# Redesigning a minibinder against a DUF2147 domain-containing protein

An arginine on one strand of the target, a DUF2147 domain-containing protein, marks a site where positive charges lie beside hydrophobic strand residues and a greasy loop. The binder is a helical miniprotein of 72 residues. All structures and outcomes here are a model's predictions, not laboratory measurements.

Target sequence: MATALPGRGHMRKTFKTLIMALPLAAASLLAQAADSPVGHWKTIDDETGKPKSVVQIEQLANGTLSGKVVEILQSNHGPNPTCDKCDGALKGKPIKGMTILWGLKPDGTAVWGGGSVLDPAKGKTYKAKITLTEGGKKLQMRGYVGIEALGRTQTWVRE

Starting binder: QSLEELKEIESYADDLEFVDKFFEKLYEKNPSLDLTEEEIVEDLMKFSGIKDRDLALRIIRLMLYVARNIDF

Structure prediction before any mutation:
């Protein structure tokens, strides 16, 4: 087929159809990456200002966000801390590799809520909300009891 | 305070369903949350049926302490 015969003029409809199909896929991938908490996050100790761990946030097949501790950077309990106060199957397990954040769903502009977060030092699970700030470079991790006003926010920094 | 009293205080503060329901109801009643500690204690006593004011106060203080010290 001499589709490369643009000088003939009678193939113009075919070129328009092909052009409209190509750009849509590339834009979708870039937009999704720019507006997402998915990725690696350094958790910051509020008292020292130093990174404590790295949490990897991923989106699960059911559409919710999940966060797993993938690295321990600083620990008051040695290099391999465990969840000694956790209940059930998590009791005494290494914190590295542990899912500590789950069930987050979109909840407005740059906000994901309705989730849960584990405090590994206390072995307690709290309600969770996250907010992306500074163009997605920072994440405000809020854990709370009952209502959002009764909680604490920790700032995480994208790795 | 006795070990039994400490366990009782902890049993209320560790019951996250109880804590969630209490603060959700408290917020419904006063959305600004412009409440004194004494007002929150009185509401807990009504909500839970606890009659010992000192016990209720200590439960509230532990709940607030836990919320301020959540860490991950």
């Amino acid at each position: 087929m001499a589709t490369a015969l643009p000088g003939r003029g009678h193939m113009r409809k075919t070129f328009k159809t092909l052009i409209m199909a190509l750009p849509l896929a590339a834009a979708s991938l870039l937009a999704q990456a720019a507006d997402s908490p998915v990725g690696h996050w350094k958790t910051i100790d509020d008292e020292t200002g130093k990174p404590k761990s790295v949490v990897q946030i991923e989106q699960l097949a059911n559409g919710t966000l999940s966060g797993k501790v993938v690295e321990i950077l600083q620990s008051n309990h040695g290099p391999n801390p465990t969840c000694d106060k956790c209940d059930g199957a998590l009791k005494g397990k290494p914190i590295k590799g542990m899912t500590i954040l789950w069930g987050l769903k979109p909840d407005g502009t740059a906000v994901w809520g309705g989730g849960s977060v584990l405090d590994p030092a206390k072995g307690k699970t709290y309600k969770a909300k996250i907010t992306l700030t500074e163009g997605g470079k920072k994440l405000q991790m809020r854990g709370y009891v009952g209502i959002e006003a009764l909680g604490r926010t920790q700032t995480w920094v994208r790795e | 305070q006795s070990l039994e009293e400490l366990k009782e205080i902890e049993s209320y503060a560790d019951d996250l369903e109880f804590v969630d329901k209490f603060f959700e109801k408290l917020y419904e009643k006063n959305p600004s949350l412009d409440l004194t500690e004494e007002e929150i204690v009185e509401d807990l006593m009504k909500f839970s049926g606890i009659k010992d004011r000192d016990l209720a106060l200590r439960i509230i203080r532990l709940m607030l302490y836990v919320a301020r010290n959540i860490d991950f």

At the start, the binder's helix 2 lies along the target's V145–L150 loop, while helix 4 leads into a tail that reaches the arginine, R152. Each trial modifies the running best, initially this starting design.

Trial 1. The interaction made by the F23V/V66A/D71G variant is predicted to lose strength against the running best. The replacements shrink two binder side chains that rested on target L150 and Y126, and remove the tail carboxylate that paired with target K52 and R152. Any of these losses could matter, but the variant cannot be placed reliably.

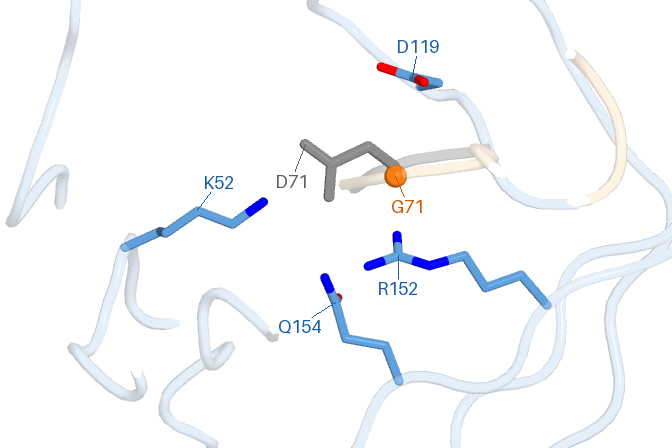
Binder D71G near target K52, D119, R152 and Q154, with the old side chain gray, the new one orange and target residues blue. Here and below, any dashes link polar atoms that lie close in one sampled model; a bond that most other predictions lack is treated as absent in the text.

Trial 2. The binder with L16M/F23Y/I70W is expected to bind less avidly than the running best. Binder L16 only grazed target T125, whereas F23 lay against L150 and I70 against Y126 and Y144. The bulkier replacements may crowd these hydrophobic contacts, though the new arrangement is too uncertain to tell.

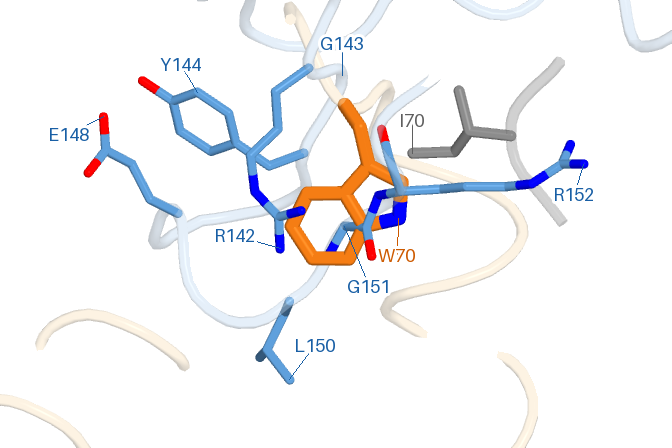
Binder I70W, overlaid on the earlier pose, near target Y144, L150 and R152.

Trial 3. Per the model, F23Y/V66Y/N69Q probably lowers affinity for the target. Tyrosines bring extra bulk and polar hydroxyls to positions that met target L150 and Y126, and glutamine lengthens a residue that made a backbone hydrogen bond with target K122. No dependable pose emerges. F23Y recurs here, but never alone.

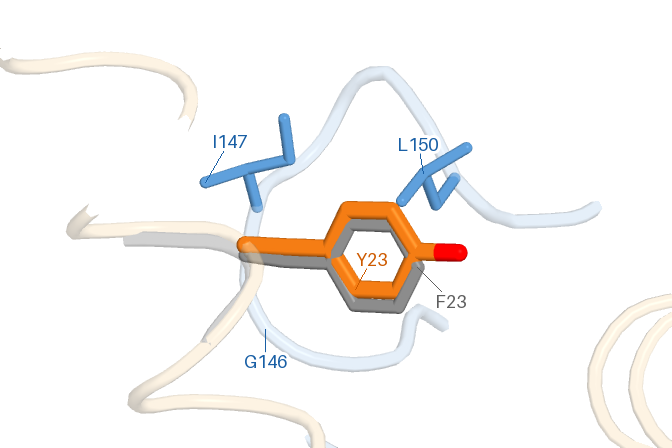
Binder F23Y, overlaid on the earlier pose, beside target G146, I147 and L150.

Trial 4. With D20I/D71N in the binder, predicted binding worsens. Binder D20 formed a salt bridge with target K127 and a hydrogen bond to the G146 backbone, while D71 paired with K52 and R152. Removing both negative charges plausibly weakens attraction to these basic residues, although the variant's contacts are unresolved.

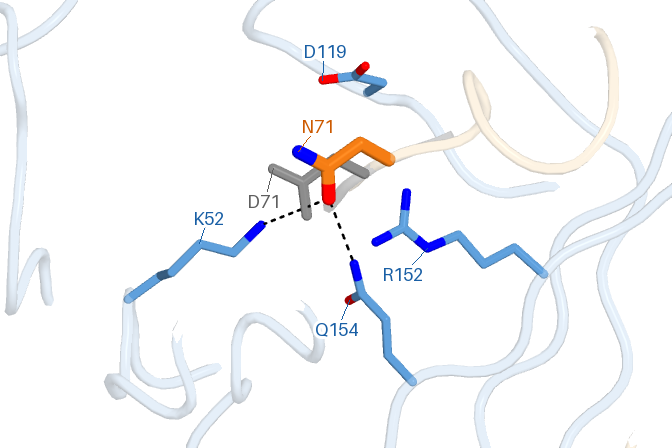
Binder D71N with target K52, D119, R152 and Q154.

Trial 5. Carrying V19W/F72T, the modelled complex appears about as stable as the running best. Binder W19 rests on target V145, as valine did. T72 keeps the contact with target V117 and exchanges the ring's packing against M141, G143 and Q154 for hydrogen bonds to Q154. Elsewhere, binder M63 reaches target V145, and D71 loses its bridge to R152. Gains and losses may cancel, and the starting design stays.

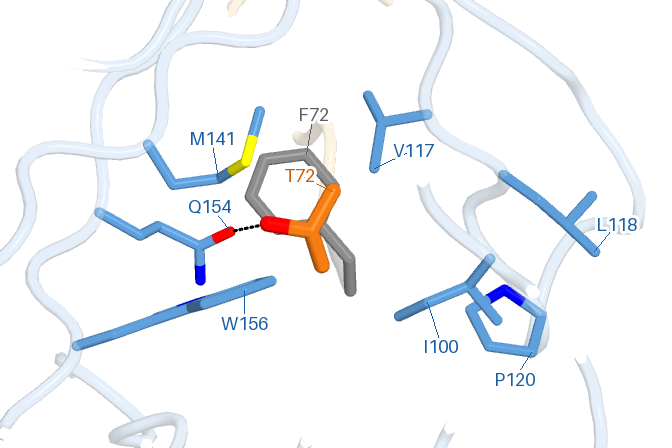
Binder F72T among target V117, M141, Q154 and W156.

Trial 6. Following L6E/V19A/K46E, predicted affinity increases over the running best. The smaller A19 only brushes target V145, while binder E24 gains a contact with target G146. Positions 6 and 46, in helices 1 and 3, have no steady target contact before or after. Added negative charge might suit this basic site, but the contacts do not explain the gain. All three replacements carry forward.

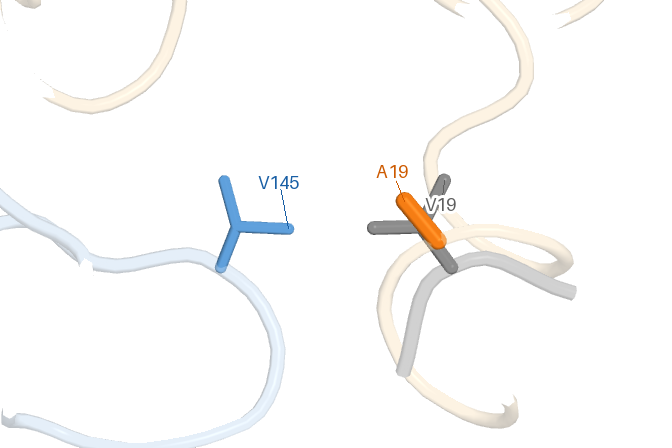
Binder V19A beside target V145.

Trial 7. The interaction made by the F47Y/L64Y variant gains predicted strength over the running best. In helix 4, binder L64 scarcely reached target L150, whereas the larger tyrosine settles against it. Position 47 still has no steady target contact, and binder D14 stops packing against target K124. Better coverage of L150 is a plausible cause, though it is not isolated. Both replacements are kept.

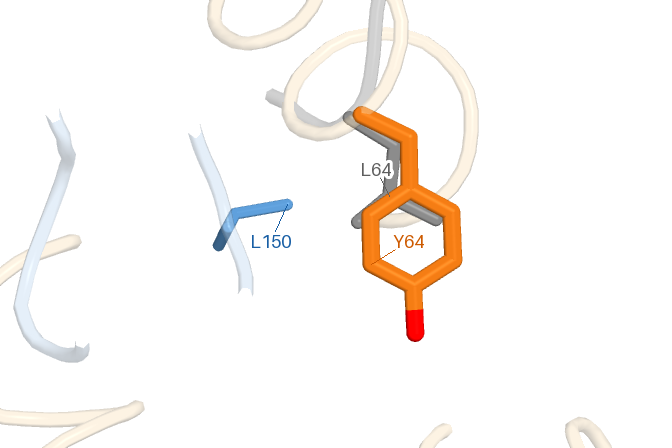
Binder L64Y beside target L150.

Trial 8. The binder with F23P/L33I is expected to bind far less avidly than the running best. Binder F23 and the loop residue L33 covered target L150 and I147, respectively. Proline removes the aromatic ring and a backbone hydrogen-bond donor, so it may also distort helix 2. The model finds no trustworthy placement.

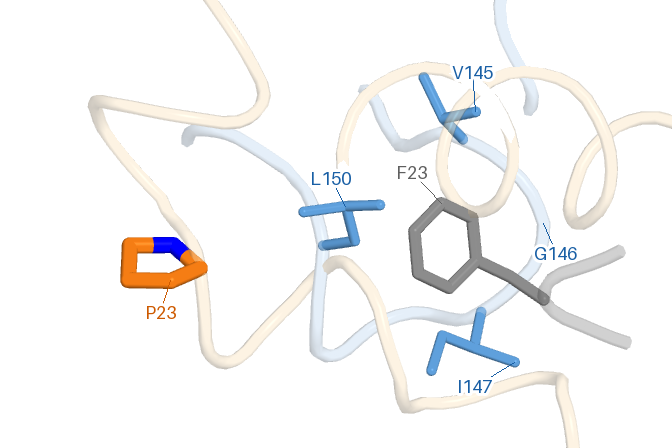
Binder F23P, overlaid on the earlier pose, near target V145, G146, I147 and L150.

Trial 9. Per the model, E24D/D71S/F72D probably lowers affinity sharply. It shortens the binder acid that paired with target K127, removes the one between K52 and R152, and puts a charge where F72 met hydrophobic V117 and M141. The pose is uncertain, but an acid one step along the tail seems a poor substitute in this combination.

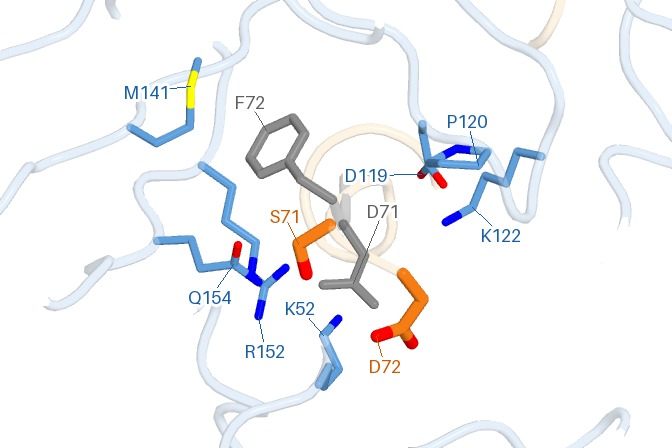
Binder F72D/D71S, overlaid on the earlier pose, near target K52, M141, R152 and Q154.

Trial 10. With F23A/E24S/D71Y in the binder, predicted binding worsens greatly. The ring that covered target L150 is gone, as are the acids that paired with target K127, K52 and R152. Stripping helix 2 and the tail together may explain why no convincing complex forms.

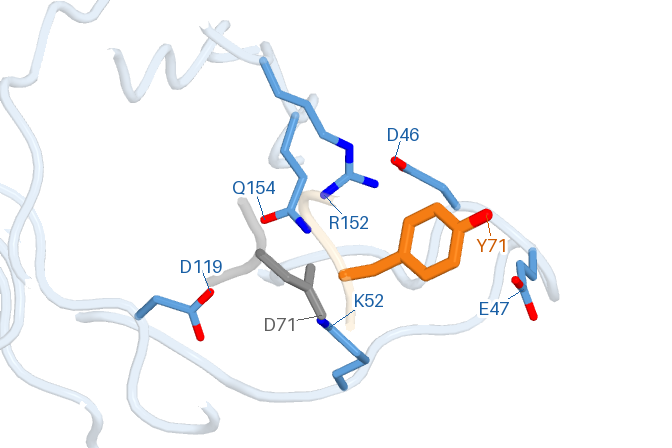
Binder D71Y, overlaid on the earlier pose, near target K52, D119, R152 and Q154.

Trial 11. Carrying A19S/A67I/R68K, the modelled complex appears roughly as stable as the running best. Binder S19 still only skims target V145. In helix 4, I67 extends alanine's contact with target L150 to V145 and G151, and K68 makes a backbone hydrogen bond with R152, which arginine merely grazed. Binder D20 regains its bridge to target K127, while D71 loses its bridge to R152. The added contacts bring no net benefit, and nothing carries forward.

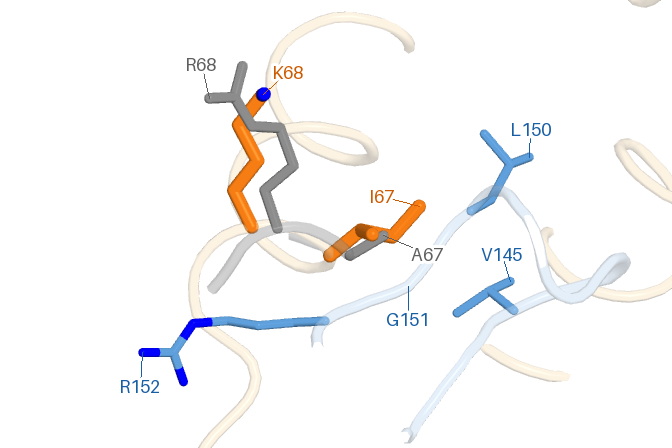
Binder A67I/R68K with target V145, L150, G151 and R152.

Trial 12. Following N69Q/D71T/F72K, predicted affinity falls far below that of the running best. These replacements alter the binder's partner for target K122, remove the tail's acidic side chain, and substitute lysine for the ring on target V117 and M141. Repulsion from target K52 and R152 is a reasonable inference, with no reliable pose to confirm it.

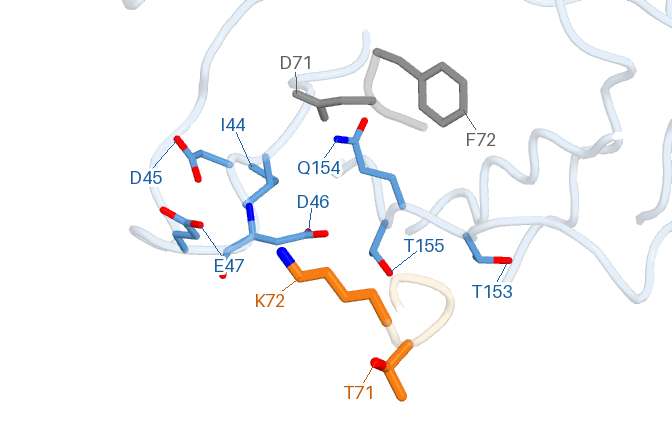
Binder F72K/D71T, overlaid on the earlier pose, near target D45, D46, E47 and Q154.

Trial 13. The interaction made by the R68V/D71L/F72W variant is predicted to lose much strength against the running best. Binder R68 had little contact to give up. Leucine, however, cannot reproduce D71's salt bridges, and tryptophan may fit poorly where F72 met target V117 and M141. The new contacts cannot be assigned.

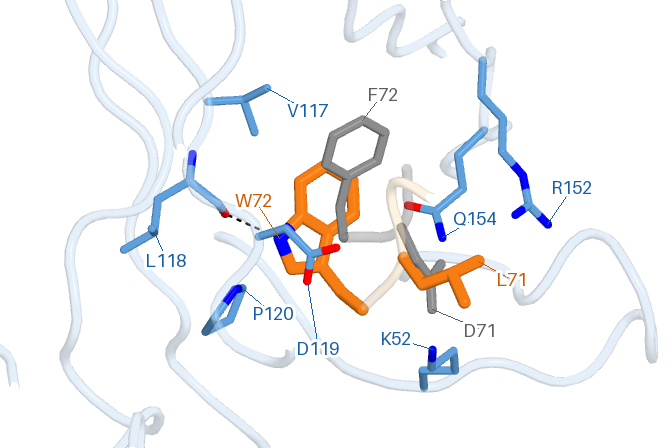
Binder F72W/D71L with target K52, V117, R152 and Q154.

Trial 14. The binder with A19M/L33I is expected to bind about as avidly as the running best. M19 restores packing against target V145, while I33 gives up target I147 and only brushes A149. Binder D14 gains a backbone hydrogen bond with target K124 and I70 meets Y144, but N69 loses its bond to K122. The exchange seems even, and neither replacement is kept.

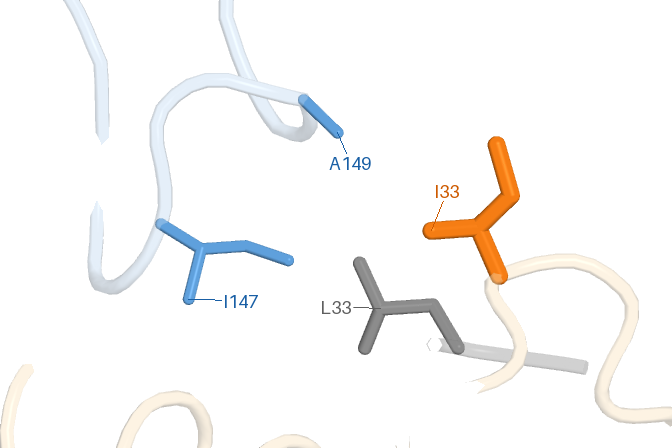
Binder L33I beside target I147 and A149.

Trial 15. Per the model, F23L/E24Y/N69E probably lowers affinity substantially. Binder position 23 stays hydrophobic but loses its ring against target L150, position 24 can no longer form a salt bridge with K127, and K122's partner becomes acidic. The pose is unresolved, but retaining D71 and F72 is apparently not enough.

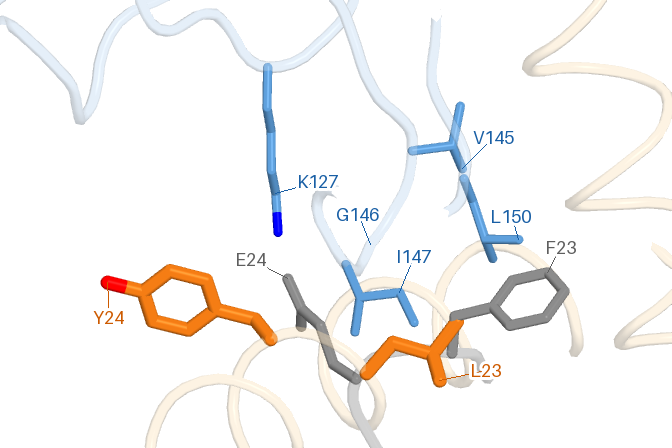
Binder F23L/E24Y near target K127, G146, I147 and L150.

Trial 16. With D20I/D71N in the current binder, predicted binding worsens, as in trial 4. This time the contacts can be read. Binder I20 leans on target V145 and loses the hydrogen bond to the G146 backbone. N71 hydrogen-bonds to target K52 and Q154 but lacks both salt bridges and the backbone bond with D119. Binder M63 and I70 gain packing, while L16 loses some. The new hydrophobic contacts seem not to repay the lost polar ones.

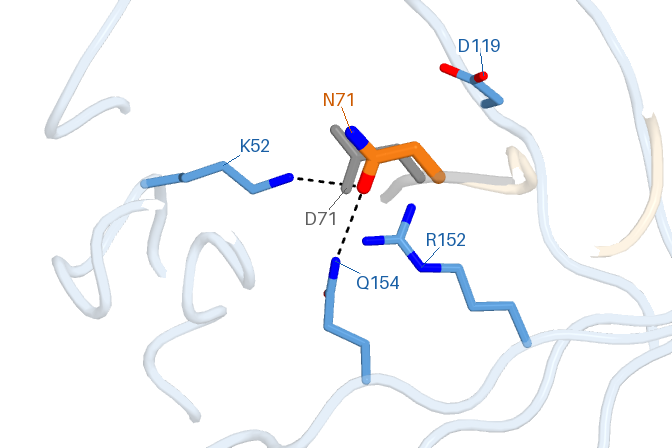
Binder D71N among target K52, D119, R152 and Q154.

Trial 17. Carrying D20S/Y27Q/V66I, the modelled complex appears far more stable than the running best. Binder S20 preserves aspartate's hydrogen bond to the target G146 backbone, though not its packing there. Q27 lies against target I147 as tyrosine did, and I66, like valine, hardly reaches Y126. A neutral hydroxyl may be cheaper to bury than a carboxylate, but such similar contacts do not explain so large a gain. All three replacements are kept.

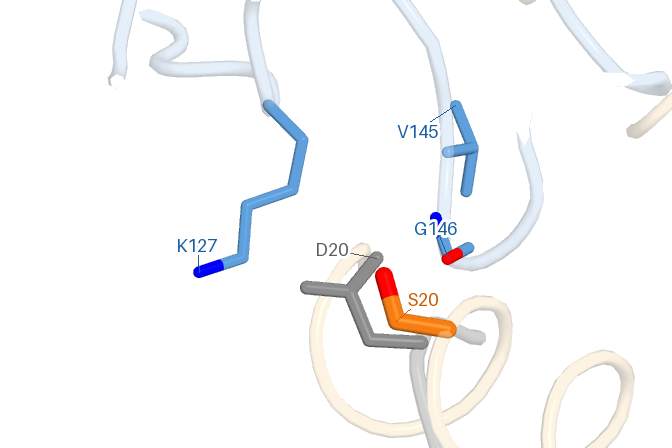
Binder D20S with target K127, V145 and G146.

The best design overall carries L6E/V19A/D20S/Y27Q/K46E/F47Y/L64Y/V66I. Its interface is confidently modelled, and its predicted binding is far better than the starting design's.

Final binder: QSLEEEKEIESYADDLEFASKFFEKLQEKNPSLDLTEEEIVEDLMEYSGIKDRDLALRIIRLMYYIARNIDF

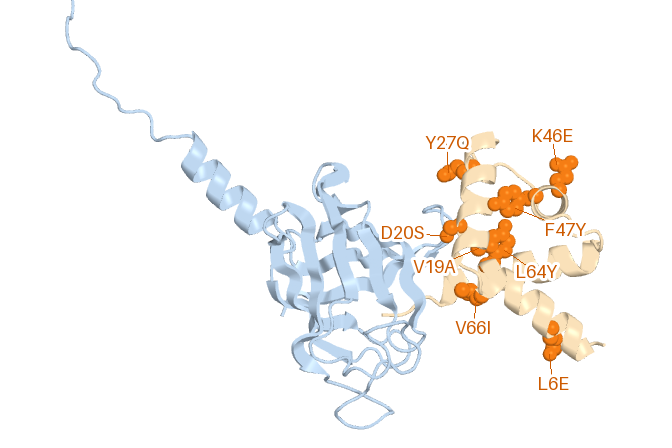
The final complex, with the target pale blue, the binder pale orange and side chains that differ from the start as orange spheres.

The predictions favor a binder that holds two regions of this target. On the strand side, they favor an acid at binder position 71, facing target K52, R152 and Q154. Every variant lacking D71 fares worse, although it is never replaced alone and its R152 bridge can lapse without a net cost. Hydrophobic neighbors flank it: I70 on target Y126, and F72 on V117 and M141. Threonine at 72 is tolerated in one combination.

Around the target's loop, the predictions favor nonpolar cover from binder L16 on V145, F23 and L33 on I147, and F23, Y64 and A67 on L150. The best design also places a small hydrogen-bonding serine at 20 and a glutamate at 24 beside target G146, with glutamine at 27 against I147. Position 19 accepts small and large side chains. The changes to avoid, all judged from combined replacements, are neutralizing D71, replacing F23 or E24, and putting a charge at 72.